# A helical minibinder on an anti-sigma factor antagonist

The binder covers a largely helical face of an anti-sigma factor antagonist from a Planctomycetota bacterium. Hydrophobic side chains lie across this surface, with small residues at one side and lysines around the rim.

Target: MEKKKRRLLCEPHGEVTVVYFVERKILDELNIKEIGDELFDLIDNHGKKKLLINFENVEYLSSAALGKLITLNKKIYAEKGQLRLCRINPTIFEVFRITKLDKLFEIYDDEPSALEAFK

Starting binder, a 71-residue minibinder: SEEERKAAIEREFQETLQRWEEAVDLYFMLMAQARRRFGGAGLEEAMRQIKEMLGEMFEELMDRLIELIRQ

Predicted starting complex, target first:
């Protein structure tokens, strides 16, 4: 990908990389391939091993988006890293519960509590 | 070889993941129907069965993940 990526904003916090979805309220198959590629790139090409994904701006997740999160978890675990999620709104959290992804991911109400868990 | 074994497990993981995504789509499509129309016992039973399938597929995904990490 030669174009500037505008789908993710990544901010360092010590060894943790905090990831935000910029200008995206809906993560679906129309946009999730590029978003997934950017997420995987953080691990594959930038060596990030501690990721916190903040879902503050996200109002919808498709099955394809959920699949990318599962794949991301697999990748970061293979690198002996850590993946945590935060700020998932209640409607989306219900999707995690129904699909049992609440058992796979470490999910936090807010960013400070999630960051504390990396220590 | 170990590389061939890992490639086969990775392929099985991806295939299961795709089936899981399709089942998720079906579940939410049925849920949308139920909420719009007050689904009957048949629709609710279908949703329960698909939710059970989702659980089984999730366990399969976790098994494949463990196999990949274990090497």
């Amino acid at each position: 990908m030669e174009k500037k990526k505008r789908r993710l904003l990544c901010e360092p916090h010590g060894e943790v990389t905090v990831v935000y979805f910029v200008e995206r309220k809906i993560l679906d198959e129309l946009n999730i391939k590029e978003i997934g590629d950017e997420l995987f790139d953080l691990i594959d090409n930038h060596g990030k091993k501690k990721l916190l994904i903040n879902f503050e701006n996200v109002e919808y997740l498709s099955s394809a988006a959920l699949g990318k999160l599962i794949t991301l978890n697999k990748k970061i675990y293979a690198e002996k890293g850590q993946l945590r999620l935060c700020r998932i709104n209640p409607t989306i959290f219900e999707v995690f519960r129904i699909t049992k992804l609440d058992k796979l991911f470490e999910i936090y109400d807010d960013e400070p509590s999630a960051l504390e868990a990396f220590k | 070889s170990e590389e061939e074994r890992k490639a086969a497990i990775e392929r099985e993981f991806q295939e299961t993941l795709q089936r899981w995504e399709e089942a998720v789509d079906l579940y939410f499509m049925l849920m949308a129907q139920a909420r719009r129309r007050f689904g009957g016992a048949g629709l609710e039973e279908a949703m329960r069965q698909i939710k059970e399938m989702l659980g089984e597929m999730f366990e399969e995904l976790m098994d494949r993940l463990i196999e990949l990490i274990r090497q």

The binder's first helix crosses the target's Ser63, Gly67, Ile70 and Thr99, while its second runs past the target's Lys100, Leu104 and Tyr77. All structures and outcomes here come from prediction, and none is an experimental measurement. Each mutant is built on the best design so far and compared with it.

## The central patch and the second helix

Ile69Met leaves computed binding about level. Both side chains rest against the target's Tyr77, so a flexible hydrophobic residue seems to serve as well as a branched one. Ile69 stays.

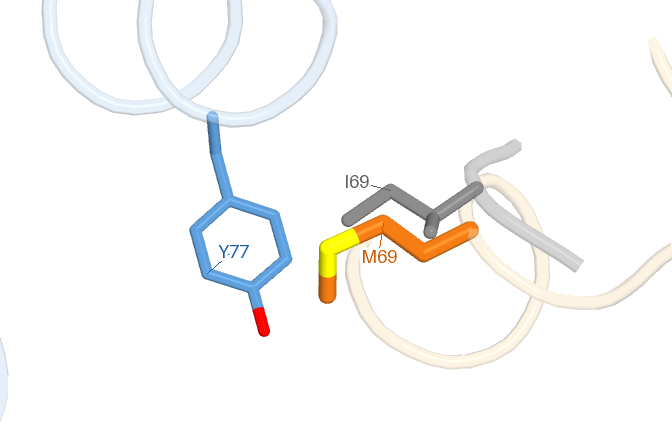
Ile69Met beside the target's Tyr77, with the old side chain gray, the new one orange and target residues blue. The close-ups each come from a single predicted structure, whose polar contacts are dashed; the text goes by what most predictions agree on, which may be fewer bonds.

Trp20Phe with Gly55Ser comes out ahead in the prediction and becomes the best design so far. The smaller ring gives up the target's Leu66 but keeps Ile70, Thr99 and Leu101. Ser55 leans on the target's Lys100, which glycine only grazed, and the binder's Glu21 and Phe58 pick up the target's Gly67 and Lys103, respectively. The helices may seat more closely, though either swap could be responsible.

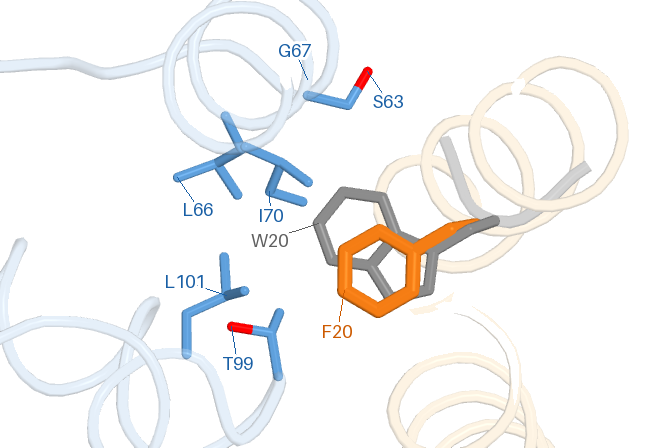
Trp20Phe among the target's Leu66, Ile70, Thr99 and Leu101.

With Gly42Ala and Arg70Lys, computed binding hardly moves. Neither position on the second helix holds a steady contact with the target before or after, and the pair is not kept.

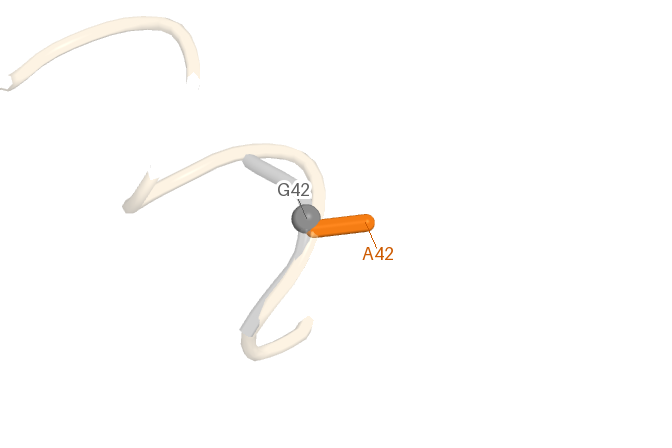
Gly42Ala, with no target residue near enough to draw.

## The first helix across Ser63 and Ile70

Phe20Tyr with Glu21Arg comes out behind in the prediction. Tyr20 makes a hydrogen bond to the backbone of the target's Thr99 but loses Leu101, while Arg21 keeps the target's Ser63 and trades Gly67 for Ala64. A hydroxyl in a hydrophobic patch could be costly, as could the reversed charge.

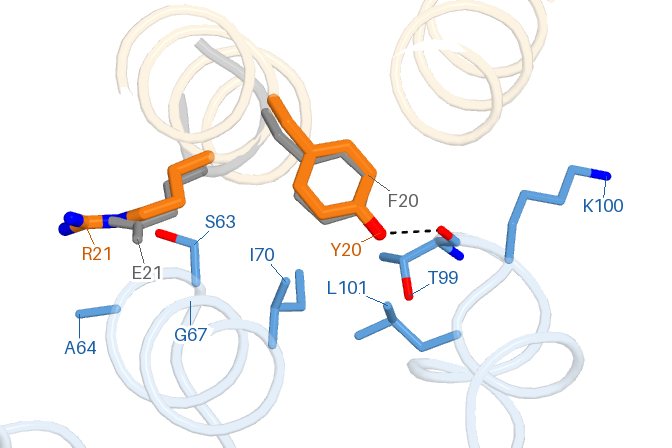
Phe20Tyr and Glu21Arg near the target's Ser63, Ala64, Gly67, Thr99 and Leu101.

Phe13Arg with Phe20Lys sends computed binding sharply down. The rings lay against the target's Lys74 and its Ile70, Thr99 and Leu101 patch, respectively, and the mutant cannot be placed reliably. Putting positive charges beside a lysine and on a greasy surface is a plausible cause.

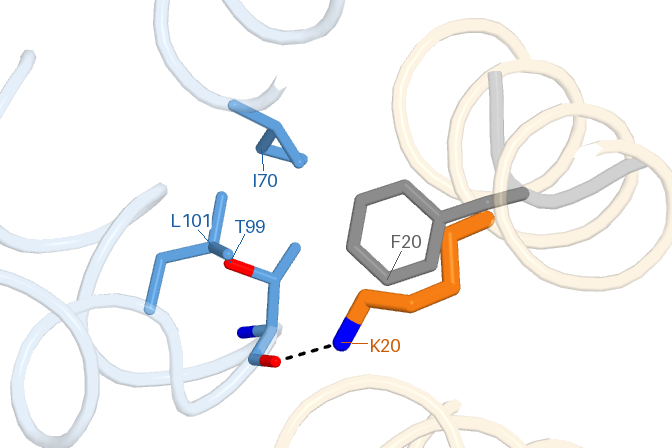
Phe20Lys by the target's Ile70, Thr99 and Leu101.

For Glu21Leu with Val24Leu, computed binding goes down. Leu21 retains the target's Ser63 and Gly67, Leu24 adds Thr99 to its Ser63 contact, and the binder's Phe28 and Leu61 gain contacts too. The added packing does not explain the loss; perhaps glutamate's polar end matters here.

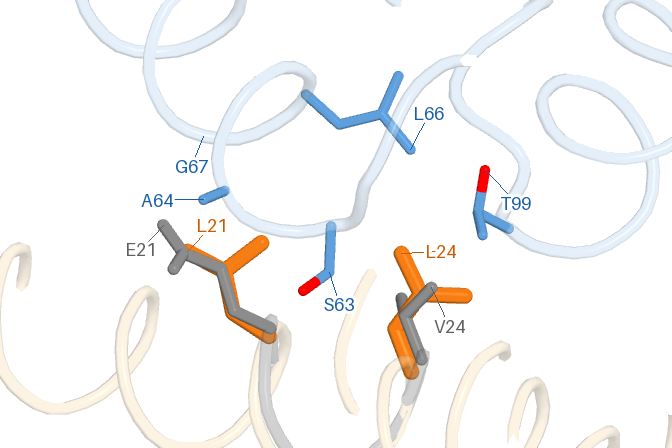
Glu21Leu and Val24Leu facing the target's Ser63, Gly67 and Thr99.

## Around Lys74 and the hydrophobic center

Leu65Phe with Gln71Glu makes no real difference to the prediction. Phe65 keeps leucine's contact with the target's Lys74 and also reaches Tyr77, while the binder's last residue stays clear of the target either way. This edge seems to have room for a ring without rewarding it, and neither swap is kept.

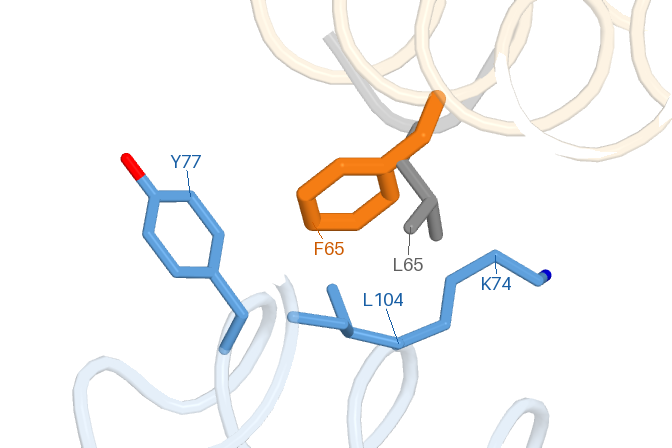
Leu65Phe beside the target's Lys74, Tyr77 and Leu104.

Leu17Arg with Glu21Thr falls far behind in the prediction. Leu17 covered the target's Gly67 and Ile70, and Glu21 spanned Ser63 and Gly67, but the mutant finds no convincing placement. Glycine leaves a shallow surface that may suit leucine much better than a charged group, though the shorter side chain at 21 could also be to blame.

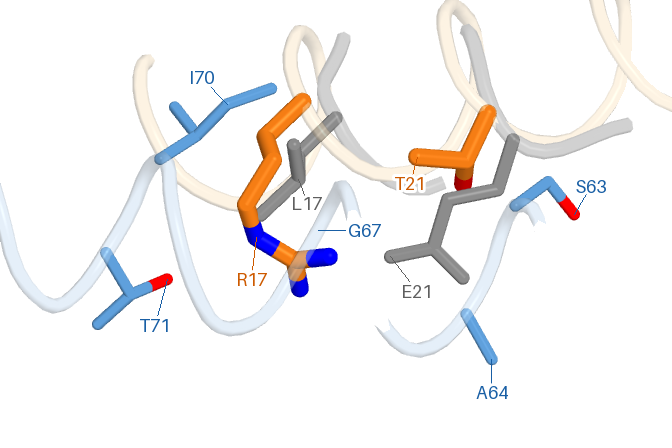
Leu17Arg and Glu21Thr opposite the target's Ser63, Gly67 and Ile70.

Phe13Tyr lowers computed binding steeply. Either ring lies against the target's Lys74, so the contacts offer no explanation. Since only a hydroxyl is added, the ring tip may lack room or a hydrogen-bond partner.

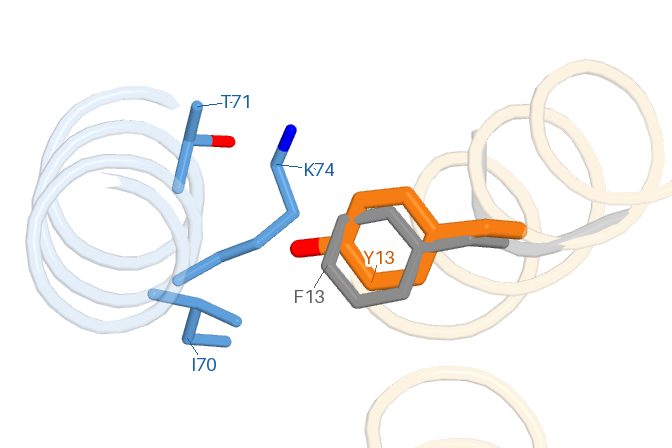
Phe13Tyr next to the target's Ile70, Thr71 and Lys74.

Gln14Ala comes out about even in the prediction. The glutamine only brushed the target's Lys74; alanine loses that touch, and the binder's Leu68 meets the lysine. Gln14 appears to contribute little, but it remains in place.

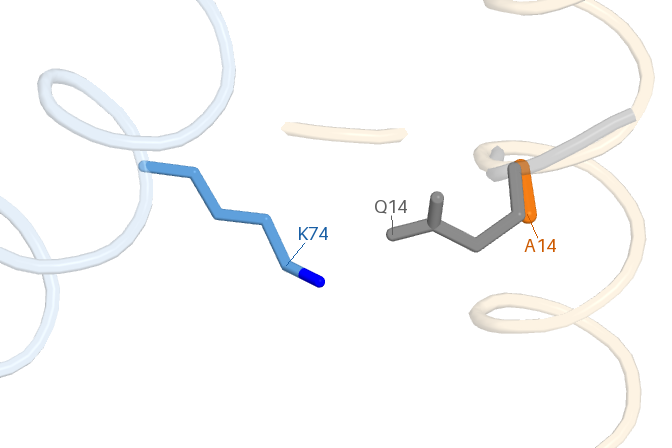
Gln14Ala near the target's Lys74.

Computed binding holds steady with Ser55Tyr and Ile69Phe. Tyr55 meets the target's Lys100 as serine did, and Phe69 spreads from the target's Tyr77 onto Lys74 and Ala78. These rim positions seem to accept bulk without benefit, and the pair is dropped.

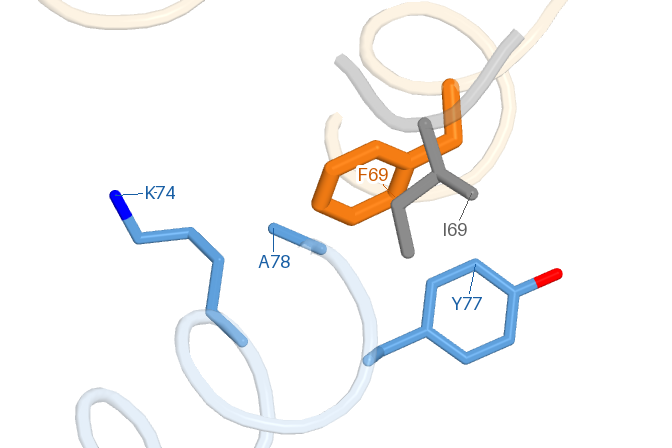
Ile69Phe against the target's Lys74, Tyr77 and Ala78.

Phe20Trp with Phe28Arg brings a large fall in computed binding. Phe20 sat in the central patch and Phe28 on the target's Val95; the mutant has no dependable bound arrangement. The starting binder docked with Trp20, which casts suspicion on a charge facing valine, but Arg28 is not tested alone.

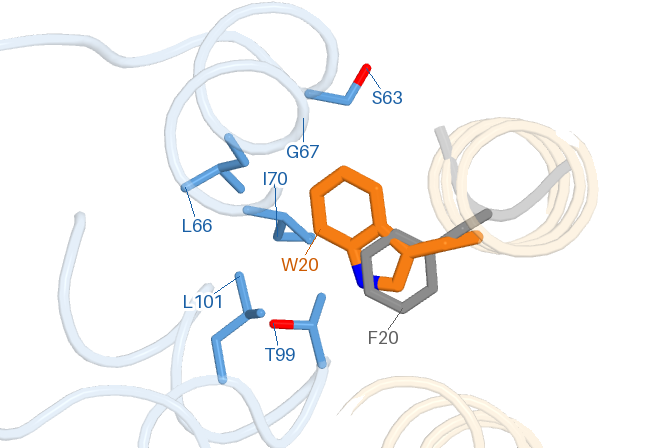
Phe20Trp among the target's Leu66, Ile70, Thr99 and Leu101.

## Behind the contact face and beside Ser63

Ala23Leu with Arg70Lys raises computed binding, and both swaps enter the best design so far. Neither position steadily touches the target, but the binder's Leu61 now reaches the target's Ile70, and its Leu68 reaches Lys74. Lys70 appeared earlier in a neutral pair, so Leu23 might be adjusting how the helices sit together, although no mutant isolates it.

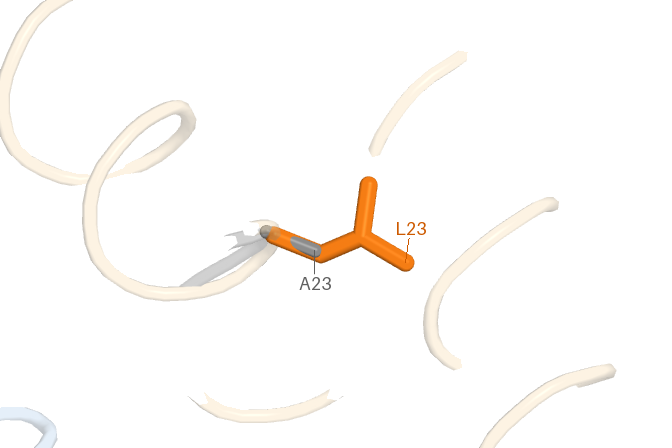
Ala23Leu, with no target residue within drawing range.

Glu21Ser puts the design far behind in the prediction. Glutamate lay across the target's Ser63 and Gly67, whereas serine scarcely reaches Ser63, and a new contact between the binder's Val24 and the target's Thr99 does not compensate. Reach probably matters, though the mutants with arginine and leucine suggest that size may not be enough.

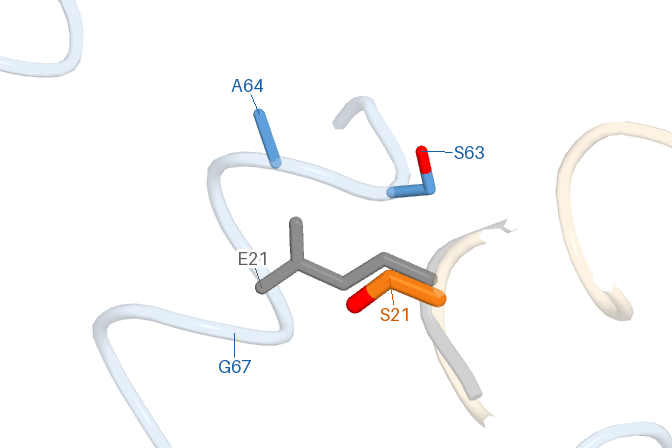
Glu21Ser opposite the target's Ser63, Ala64 and Gly67.

Under Phe20Trp with Glu21Lys, computed binding drops a long way. Trp20 regains the target's Leu66 and the binder's Val24 finds Thr99, but Lys21 only skims Ser63 and Gly67, and the binder's Leu17 loses Gly67. The first helix may be lifting from this shallow stretch, through either swap or both.

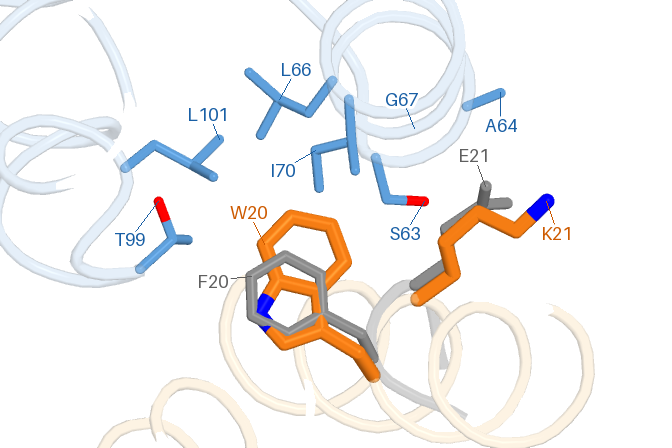
Phe20Trp and Glu21Lys over the target's Ser63, Leu66, Gly67 and Ile70.

## The two ends of the interface

Met47Gln comes out far ahead in the prediction and becomes the best design so far. Neither side chain has a steady target contact, so the effect looks indirect. The binder's Lys51 gains a salt bridge to the target's Glu94 and lies against Ile98, and its Val24 reaches Leu66. Meanwhile the binder's Leu17 leaves Gly67, and its Phe58 leaves Lys100 and Leu101. This suggests a shifted binding position, though why glutamine favors it is unclear.

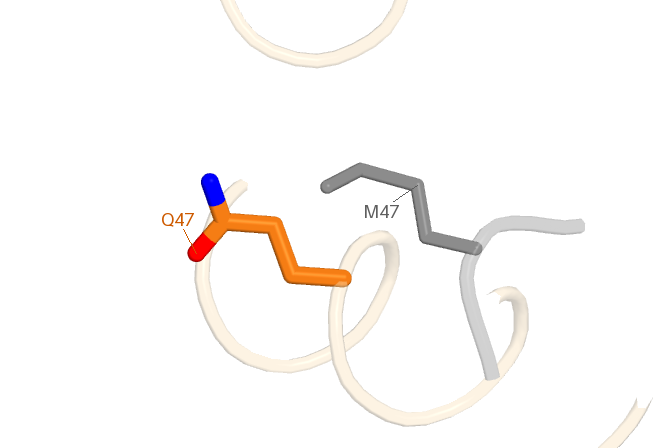
Met47Gln, with the old binder laid onto the new pose and no target residue close enough to draw.

Glu10Pro with Ile69Tyr takes computed binding down. Proline removes the salt bridge to the target's Lys74 and may distort the first helix. Tyr69 keeps the contacts that isoleucine now makes with the target's Lys74, Tyr77 and Leu104, and adds a hydrogen bond to Asn73. The binder's Lys51 settles closer against Glu94, but its Ile66 loses Lys103. Position 69 tolerated other swaps, making proline the likelier but unproven cause.

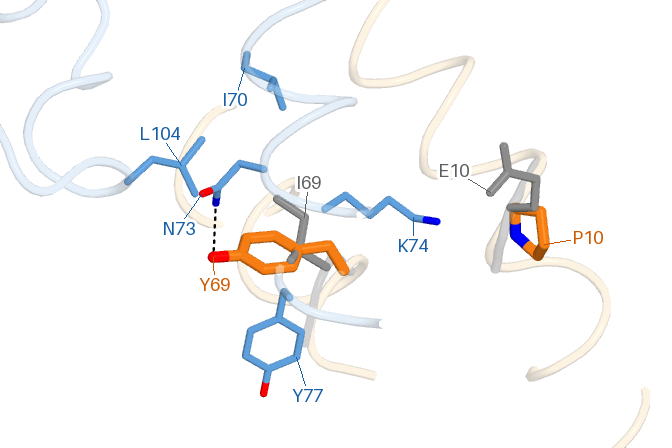
Ile69Tyr and Glu10Pro with the target's Asn73, Lys74, Tyr77 and Leu104.

## What the target asks of a binder

The best design overall carries Trp20Phe, Ala23Leu, Met47Gln, Gly55Ser and Arg70Lys. Its interface is confidently modelled, and its predicted binding is far above that of the start.

Final binder: SEEERKAAIEREFQETLQRFEELVDLYFMLMAQARRRFGGAGLEEAQRQIKEMLSEMFEELMDRLIELIKQ

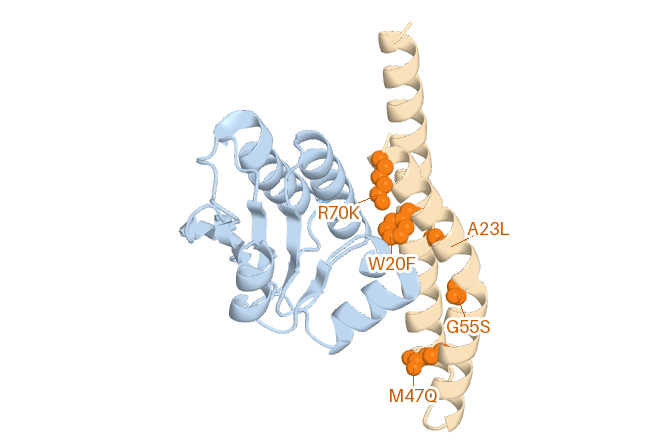
The final complex, with the target pale blue, the binder pale orange and side chains that differ from the start as orange spheres.

The predictions favor a hydrophobic center on the binder's first helix: Phe13 against the target's Ile70 and Lys74, Leu17 on Ile70, Phe20 over Ile70, Thr99 and Leu101, and Phe28 on Val95. Beside the target's Ser63 they favor Glu21, since every mutant replacing it falls behind, with the binder's Asp25 supplying a hydrogen bond.

On the second helix, the binder's Phe58, Met62 and Ile66 cover the target's stretch from Ile98 to Leu104. Complementary charges line the modelled rim: the binder's Glu10 pairs with Lys74, its Glu59 and Asp63 with Lys103, and its Lys51 with Glu94. Gln47 is favored despite making no steady contact.

The predictions argue against a hydroxyl on the binder's Phe13, a short side chain at 21 and, on evidence from paired swaps, positive charges in the hydrophobic center or proline at 10. Extra bulk at binder positions 55, 65 and 69 brings no computed gain.